# A nanobody against a bacterial AraC effector-binding domain

A tryptophan set in a helix, close to methionines and glutamates, was the landmark of this site on a bacterial AraC effector-binding domain-containing protein. Strands and loops completed the surface offered to a nanobody. All structures and binding effects described here came from calculation, not experiment.

Target sequence: MGENRMVSIRIERKEAFNVIGAKTWIPGTDNNAFGEFWKRCHQEGDIEKIKKFNTMKKSSQTKSAILGLSCTEKDPSVRSFYFYIAVETDEISNQGEYEVYRVKPYEWAIFTCDGHDINALMECEMHAWAEWLPNNSLYEHDNGPELEVYFDENKIEYWLPIRRKEQ

Starting nanobody: QVQLVESGGGLVQAGGSLRLSCAASGFTIIIFDSHWYRQAPGKEREWVAAIPARSDVTHYADSVKGRFTISRDNAKNTVYLQMNSLKPEDTAVYYCNVQHGKFSPGYFDYWGQGTQVTVSA

The predicted pose of the binder on its target:
Amino acid sequence: MGENRMVSIRIERKEAFNVIGAKTWIPGTDNNAFGEFWKRCHQEGDIEKIKKFNTMKKSSQTKSAILGLSCTEKDPSVRSFYFYIAVETDEISNQGEYEVYRVKPYEWAIFTCDGHDINALMECEMHAWAEWLPNNSLYEHDNGPELEVYFDENKIEYWLPIRRKEQ
Amino acid sequence: QVQLVESGGGLVQAGGSLRLSCAASGFTIIIFDSHWYRQAPGKEREWVAAIPARSDVTHYADSVKGRFTISRDNAKNTVYLQMNSLKPEDTAVYYCNVQHGKFSPGYFDYWGQGTQVTVSA
């Protein structure tokens, strides 16, 4: 893992938005499923096809980023969920093999680290789960999807849904 | 530097118990799926148990269900394998493995060097 990477954090309320992409099931203990899915999508040209649906008529929440979306909101204690490789879209209906998913409005803790690689994602996730959440007196993890947001500018964001703790 | 260090192996009589530890440094295990594997002499390495990232839902190979328990202590950055009712066929080098599953391409995993468990009749 990389040393001395800086992770910045911001909190933003985001409106609902749609994504469209390829979908797979992630079975709990098989981490190869993520890598195999990314590899297949690249090899089959899905990334370039999916990007064509990134046509916004209104304000964008994620601009032209490629998204990894983990749909863990049913039971966050269960490590089995649907995963999408997607882009933000104005589409409201599925397009051939590509499925629309509506991200509901959430308050998001957004962690940012330089780079597009797995080390950048891991730095963001470690900061969120090992440092920020355990030490946060105001917010806790909300029951919603998690996002990996890959920007063209060699930056990644990790979006974690949060809610205010009850007193 | 990323490191996984197993400990707690040794010689034990059949029916006995051992507790293996896997201490991680240089990263935080909460975001990794943690696994134990084992390899007996002359055999292929086999999966034993798993505890997923941020979850307490545990999984076991059929050969160890009911006898072995995997657990994780995030504060100590350590994964454990409690082994009860040990049998001679549990004799193996036991390896700790952590894997990070959310990707783009470039799957990561980390392996410890292993700890020997020997179960005598």
């Amino acid at each position: 893992m990389g040393e001395n990477r800086m992770v910045s954090i911001r909190i933003e309320r985001k409106e609902a938005f749609n994504v469209i992409g390829a979908k797979t099931w992630i079975p709990g203990t098989d981490n190869n499923a993520f890598g195999e899915f990314w590899k297949r999508c690249h090899q089959e040209g899905d990334i370039e096809k999916i990007k064509k649906f990134n046509t916004m008529k209104k304000s964008s929440q994620t601009k032209s980023a490629i998204l990894g979306l983990s749909c863990t909101e049913k039971d966050p204690s269960v490590r089995s969920f649907y995963f999408y490789i997607a882009v933000e879209t104005d589409e409201i209906s599925n397009q051939g093999e590509y499925e629309v998913y509506r991200v509901k409005p959430y308050e998001w803790a957004i962690f940012t680290c330089d780079g597009h690689d797995i080390n950048a994602l891991m730095e963001c996730e470690m900061h969120a789960w090992a440092e920020w959440l355990p030490n946060n007196s105001l917010y806790e993890h909300d029951n919603g999807p998690e996002l990996e947001v890959y920007f063209d500018e060699n930056k990644i964001e990790y979006w974690l849904p949060i809610r205010r703790k009850e007193q | 530097q990323v490191q996984l260090v197993e400990s707690g192996g040794g010689l034990v009589q059949a029916g006995g118990s051992l507790r293996l530890s896997c201490a991680a440094s240089g990263f935080t295990i909460i975001i990794f799926d943690s696994h134990w594997y084992r390899q007996a002499p002359g055999k292929e390495r086999e999966w034993v148990a798993a505890i997923p990232a941020r979850s307490d839902v545990t999984h076991y190979a059929d050969s160890v269900k009911g006898r072995f328990t995997i657990s994780r202590d995030n504060a100590k950055n350590t994964v454990y394998l409690q082994m009860n009712s040990l049998k001679p066929e549990d004799t193996a080098v036991y390896y700790c493995n952590v894997q990070h599953g959310k990707f783009s391409p470039g799957y990561f995993d980390y392996w410890g060097q292993g700890t020997q468990v020997t179960v005598s009749a």

Numbering runs sequentially along each chain, without an antibody scheme. Replacements were always in the nanobody, and the residues it contacted belong to the target. Each step was compared with the parent sequence, the best design up to that point.

Initially, the nanobody's CDR1 loop lay across the target's Met122, Met126 and Trp129. CDR2 reached Ser77, Arg79 and Glu146, while CDR3 met Asn31, Phe34 and Glu125.

## The polar contacts of the three loops

The first step, Asp33 to Asn with Gly101 to Pro, was computed to be favorable and became the parent sequence. Asn33 gave up a salt bridge to Arg79 for a hydrogen bond to the backbone of the target's Gly28. The pose shifted: the nanobody's Lys102 switched from Glu146 to Glu148, and its Tyr107 settled against Ile118. Pro101 made little contact, so any benefit from it may have come from stiffening CDR3.

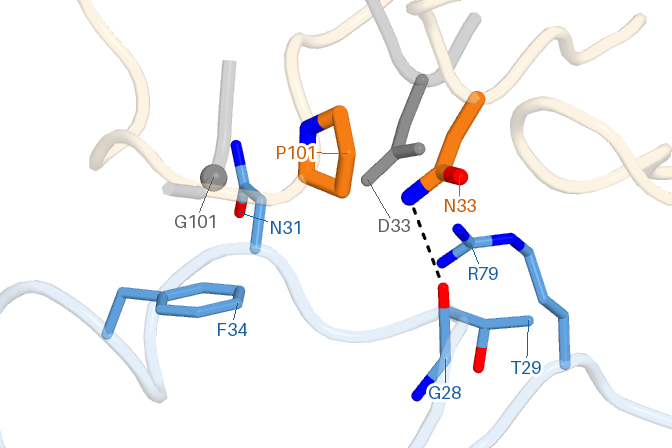
Asp33 to Asn and Gly101 to Pro near target Gly28, Asn31 and Arg79, with old side chains gray, new ones orange and target residues blue. The close-ups each come from a single predicted structure, whose polar contacts are dashed; a bond that most other predictions lack is treated as absent in the text.

With Thr28 to Ile and Arg54 to Phe, computed binding went down sharply. The variant could not be placed reliably. Thr28 had rested on Met126 and Ala130, while Arg54 had lain against Trp129 and paired with Glu146, a pairing phenylalanine cannot supply.

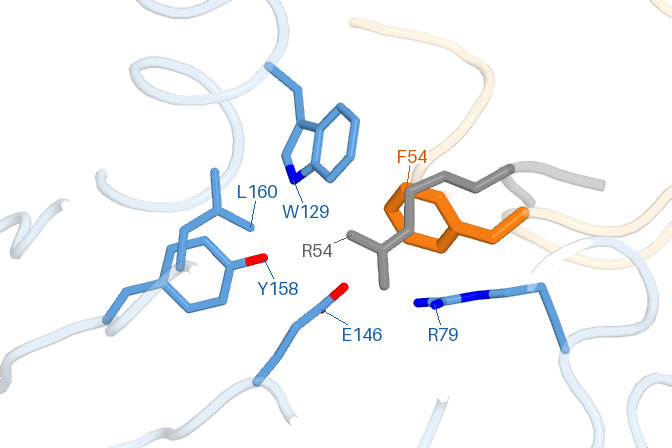
Arg54 to Phe beside target Trp129, Glu146 and Tyr158.

Phe32 to Tyr, Lys102 to Arg, Ser104 to Tyr and Phe108 to Tyr were together inferior by the score. Arg102 preserved the Glu148 salt bridge, and Tyr104 only grazed the target. Tyr108 gained a hydrogen bond to Asn119 but left Ile118, and Tyr32 nearly lost Met122, suggesting poorer hydrophobic packing.

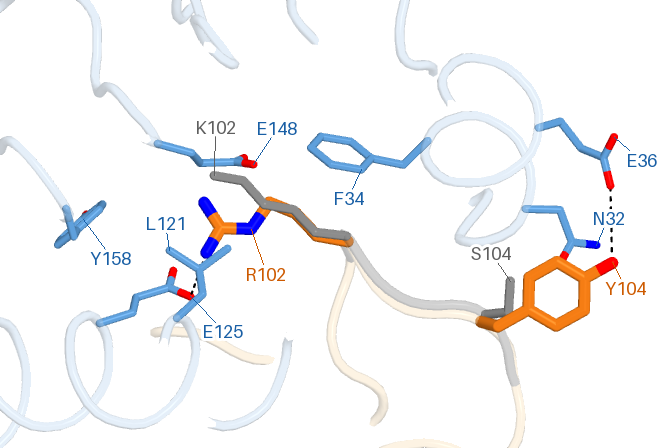
Lys102 to Arg and Ser104 to Tyr near target Asn32, Phe34 and Glu148.

Lys102 to Thr with Phe108 to Tyr made the modelled interaction weaker. Tyr108 retained Ile118 and Met122 this time and again bonded to Asn119. Short, neutral Thr102 still met Phe34 but lost the Glu148 salt bridge, the likelier cost.

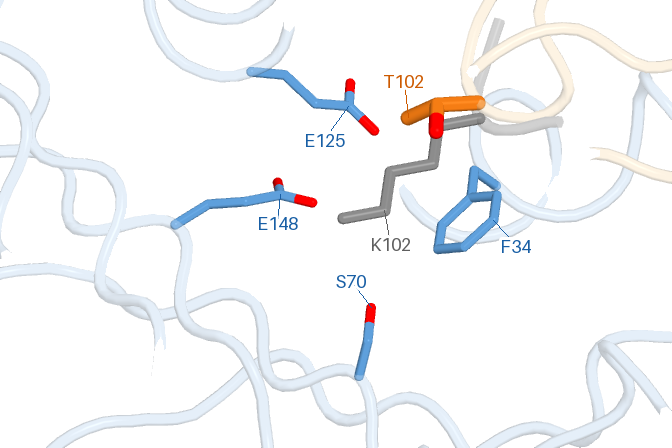
Lys102 to Thr beside target Phe34 and Glu148.

Gly26 to Ser, Asn33 to Ser, Ala53 to Ser and Ser104 to Ala were computed to be strongly unfavorable. No dependable pose emerged. Asn33 and the Ala53 backbone had hydrogen-bonded to the target's Gly28 and Arg79, respectively, but the cause remained unclear.

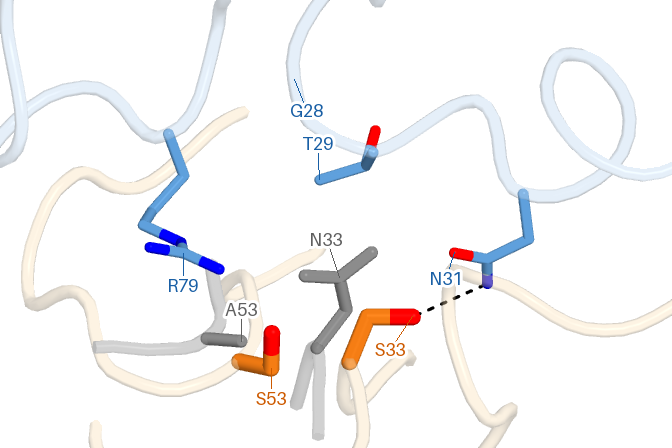
Asn33 to Ser and Ala53 to Ser near target Gly28 and Arg79.

Arg54 to Thr with His100 to Tyr was far inferior by the score. The binding position again became uncertain. Threonine could not replace the charge facing Glu146, and tyrosine may have fitted poorly where histidine touched Met122 and hydrogen-bonded to Glu125.

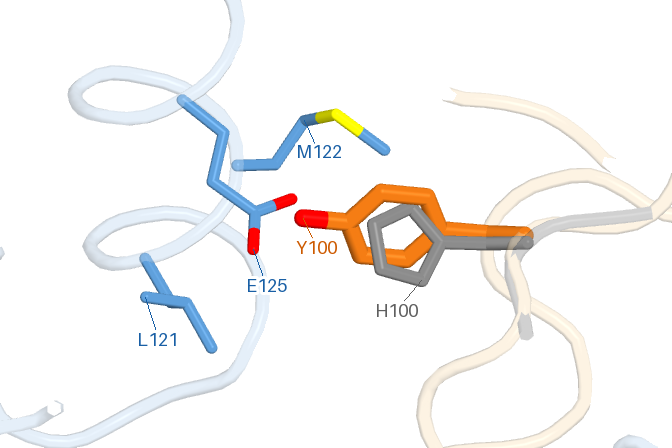
His100 to Tyr, laid onto the earlier pose, near target Met122 and Glu125.

After Thr28 to Ala and Asn33 to Asp, computed binding went up, giving a new parent sequence. Ala28 kept Met126 but let go of Ala130. Asp33 restored the Arg79 salt bridge and hydrogen-bonded to the target's Asn31, while the nanobody's Arg54 regained a bond to Tyr158. The recovered charge pair plausibly helped, which hinted that proline had driven the first step's gain.

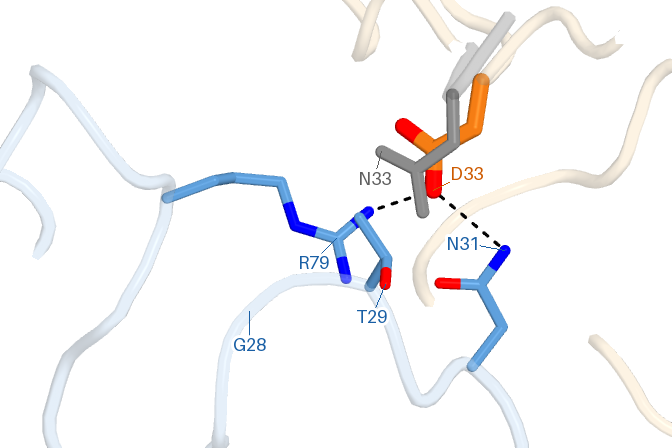
Asn33 to Asp near target Asn31 and Arg79.

## The glutamates beside Trp129

Arg54 to Lys with Tyr107 to Asp was computed to be unfavorable. Lys54 kept arginine's contacts with Trp129, Glu146 and Tyr158 and added a salt bridge to Glu125. Asp107, however, scarcely reached Ile118, and the loss of tyrosine's packing there may have mattered more.

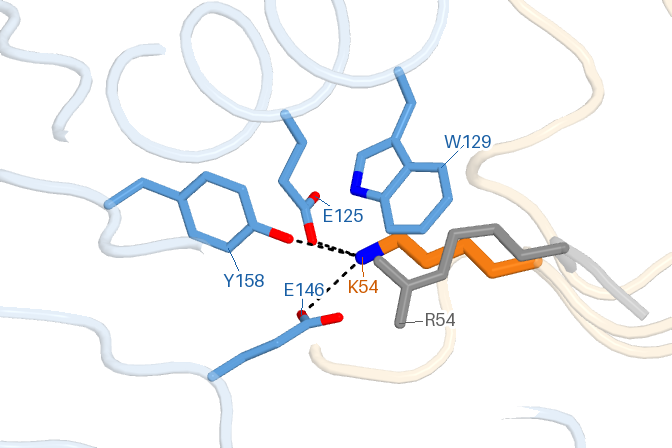
Arg54 to Lys among target Glu125, Trp129, Glu146 and Tyr158.

When Arg54 to Lys came with Pro101 to Ile, the modelled interaction got much weaker. Lysine behaved as before. Ile101 packed widely, including against Asn31, Phe34 and Arg79, but the nanobody's Phe103 lost Leu121. The added contacts perhaps could not compensate for a changed loop.

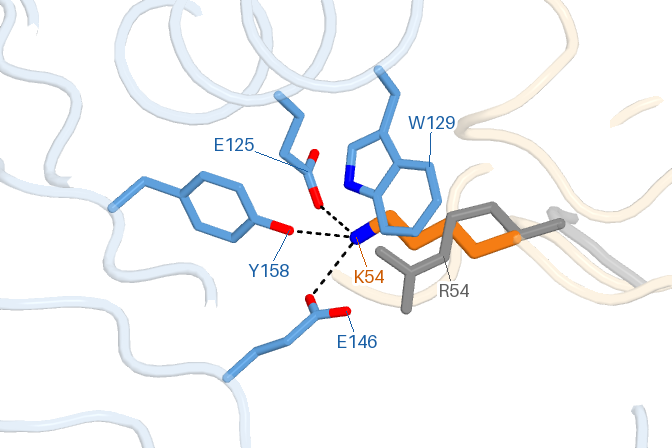
Arg54 to Lys near target Glu125 and Glu146.

Arg54 to Lys with Ser104 to Gly left computed binding about the same, and the parent sequence stayed. Lysine again bridged Glu125 and Glu146, while position 104 remained marginal. This suggested that the accompanying replacements had caused the preceding two losses.

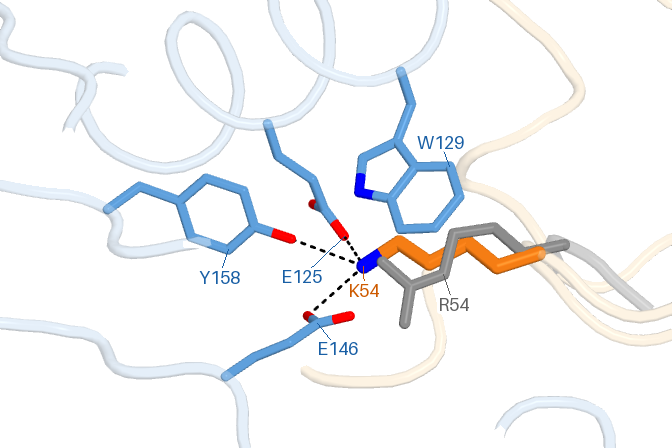
Arg54 to Lys beside target Trp129 and Tyr158.

## CDR3 between Asn31 and Ile118

Phe27 to Ile with Ser104 to Thr was roughly level by the score and was not retained. Old and new residues alike only brushed the target, position 27 at Met126 and position 104 at Asn31 and Asn32.

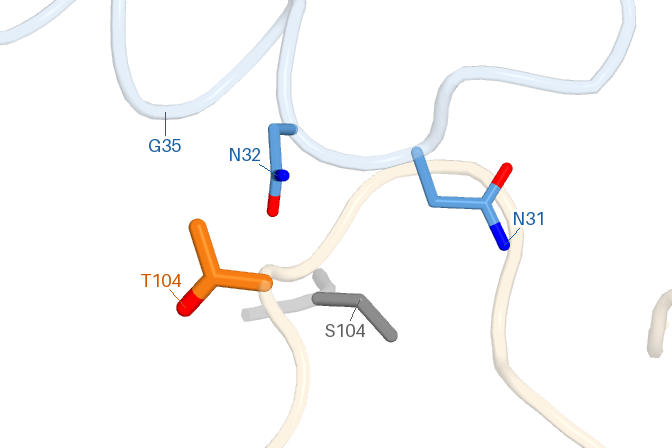
Ser104 to Thr near target Asn31 and Asn32.

Computed binding went down steeply with Ile30 to Leu, Pro52 to Ile, Pro101 to Ser and Phe108 to Leu. The leucines kept their predecessors' partners, Ile52 packed against Arg79, and Ser101 bonded to the target backbone at Asn31 and Gly35. Yet the pose moved, and the nanobody's Pro105 and Tyr107 lost Asn32 and Ile118, respectively. Removing Pro101 may have let CDR3 rearrange.

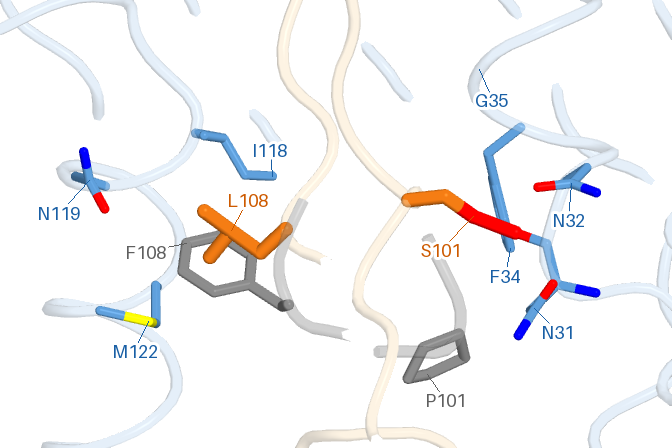
Phe108 to Leu and Pro101 to Ser near target Asn31, Gly35, Ile118 and Met122.

His100 to Arg with Tyr107 to Pro made the modelled interaction far weaker. Arg100 turned a hydrogen bond with Glu125 into a salt bridge and added packing. However, Pro107 lost Ile118, and the nanobody's Lys102 lost Ser70 and Glu148. A local gain apparently came at its neighbors' expense.

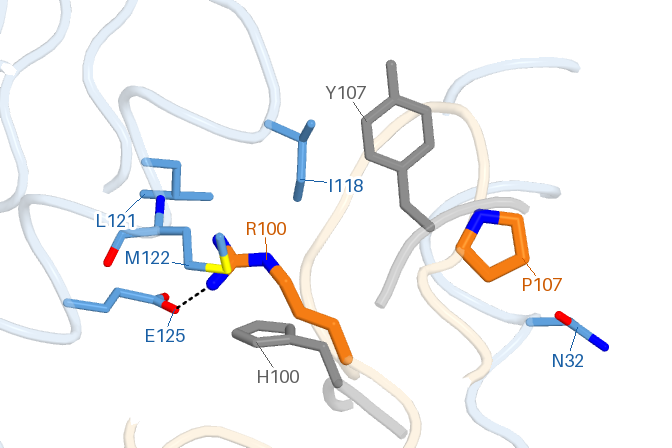
His100 to Arg and Tyr107 to Pro near target Ile118, Met122 and Glu125.

Ile30 to Pro, Phe103 to Ile, Ser104 to Lys and Phe108 to Leu were computed to be highly unfavorable. The complex could not be modelled with confidence. Ile30 had met Trp129, and the phenylalanines had covered Ile118, Leu121 and Met122, so several hydrophobic supports were altered at once.

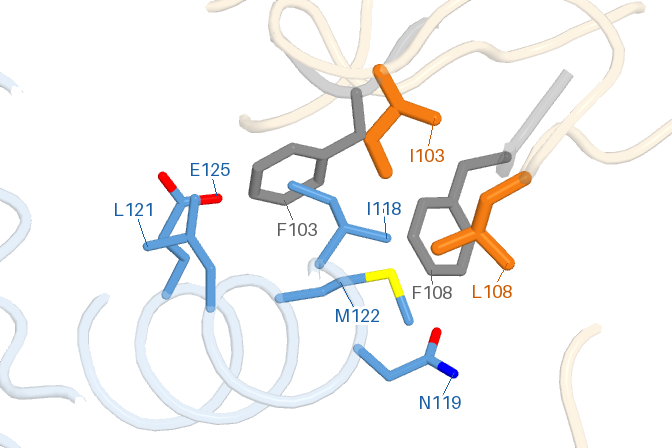
Phe103 to Ile and Phe108 to Leu near target Ile118, Leu121 and Met122.

Ser104 to Asn with Phe108 to Leu was inferior by the score. Asn104 merely skimmed Gly35, and Leu108 still touched Ile118 and Met122. The contacts gave no clear explanation, though leucine may have covered that patch less fully.

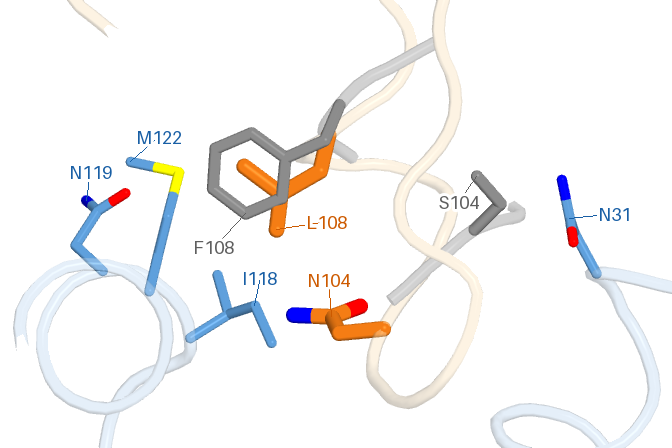
Phe108 to Leu and Ser104 to Asn near target Asn31, Ile118 and Met122.

With Ala28 to Val and Pro101 to Ser, computed binding went down markedly. Val28 added Ala130 to its Met126 contact, and Ser101 bonded to the Asn31 backbone. The pose shifted, though, and the nanobody's Lys102 lost Ser70 and Glu148, again suggesting that proline held CDR3 in a useful shape.

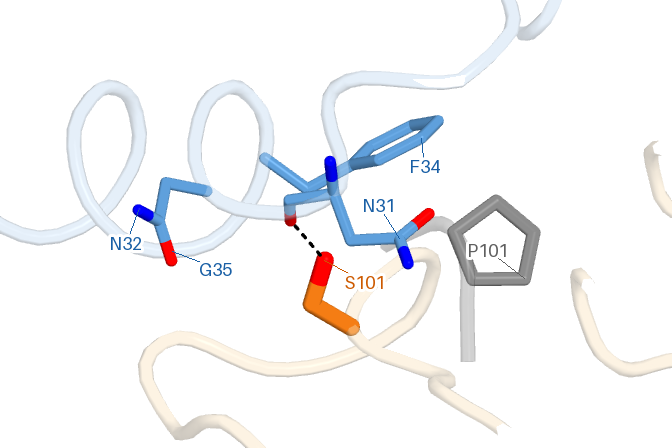
Pro101 to Ser near target Asn31 and Phe34, with the old binder laid onto the new pose.

## The Ser77 loop and the helical face

Pro52 to Leu with Val57 to Ile made the modelled interaction stronger, and both were carried forward. Pro52 had only grazed Arg79, whereas Leu52 packed against the target's Thr29. Ile57 kept Ser77 and extended to Val78. The larger hydrophobic side chains probably filled space along these loops.

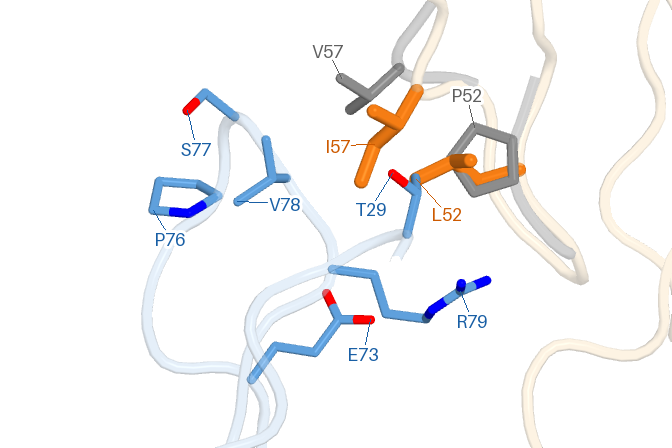
Val57 to Ile and Pro52 to Leu near target Thr29, Ser77, Val78 and Arg79.

Arg54 to Lys, Phe103 to Tyr, Ser104 to Gly and Tyr107 to Asp were together superior by the score and were kept. Lys54 held Glu125, Trp129 and Glu146 and added a bond to Tyr158. Gly104 hardly touched the target, and Asp107 lost Ile118. Tyr103 retained Ile118 and Leu121, reached Met122 and hydrogen-bonded to Glu148. Since the other replacements had appeared in level or unfavorable steps, tyrosine was the likeliest contributor, though it was never tested alone.

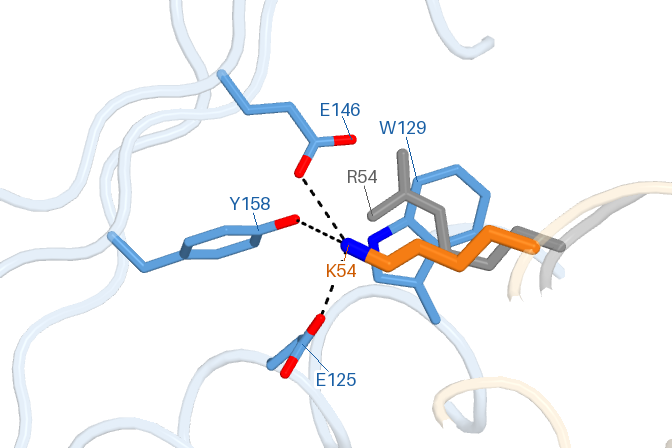
Arg54 to Lys amid target Glu125, Trp129, Glu146 and Tyr158.

## What the target wants from a binder

That step produced the best design overall, far superior to the start by the score, with a confidently predicted interface.

Final nanobody: QVQLVESGGGLVQAGGSLRLSCAASGFAIIIFDSHWYRQAPGKEREWVAAILAKSDITHYADSVKGRFTISRDNAKNTVYLQMNSLKPEDTAVYYCNVQHPKYGPGDFDYWGQGTQVTVSA

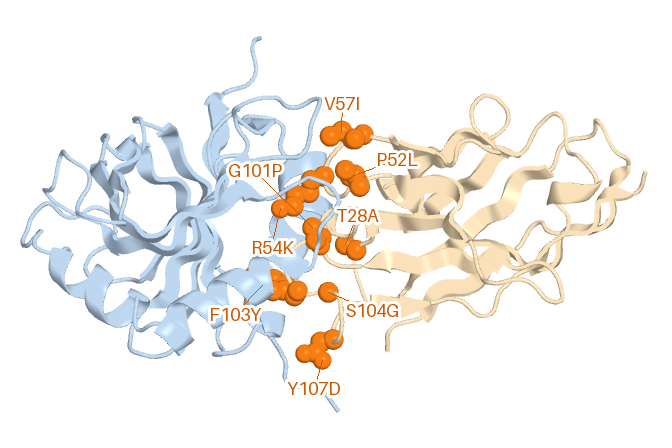
The final complex, with the target pale blue, the nanobody pale orange and side chains that differ from the start as orange spheres.

The predictions favored hydrophobic cover for the target's helical face. The nanobody's Ala28, Ile30 and Ile31 lay along Met126 and Trp129, while its Phe32, Tyr103 and Phe108 covered the patch around Ile118 and Met122. Leu52 and Ile57 suited the loop from Ser77 to Arg79, with Leu52 resting on Arg79 in the final model.

They also favored complementary polar groups: aspartate at 33 for Arg79, lysine or arginine at 54 for Glu146, histidine at 100 for Glu125, and lysine at 102 and a tyrosine hydroxyl at 103 for Glu148. Proline at 101 appeared to support this arrangement, while position 104 tolerated serine, threonine or glycine.

The predictions argued against neutralizing positions 54 or 102 and against replacing His100, Pro101 or Phe108, although each of these changes came with others. Above all, they argued against adding a local contact at the cost of the surrounding CDR3 contacts.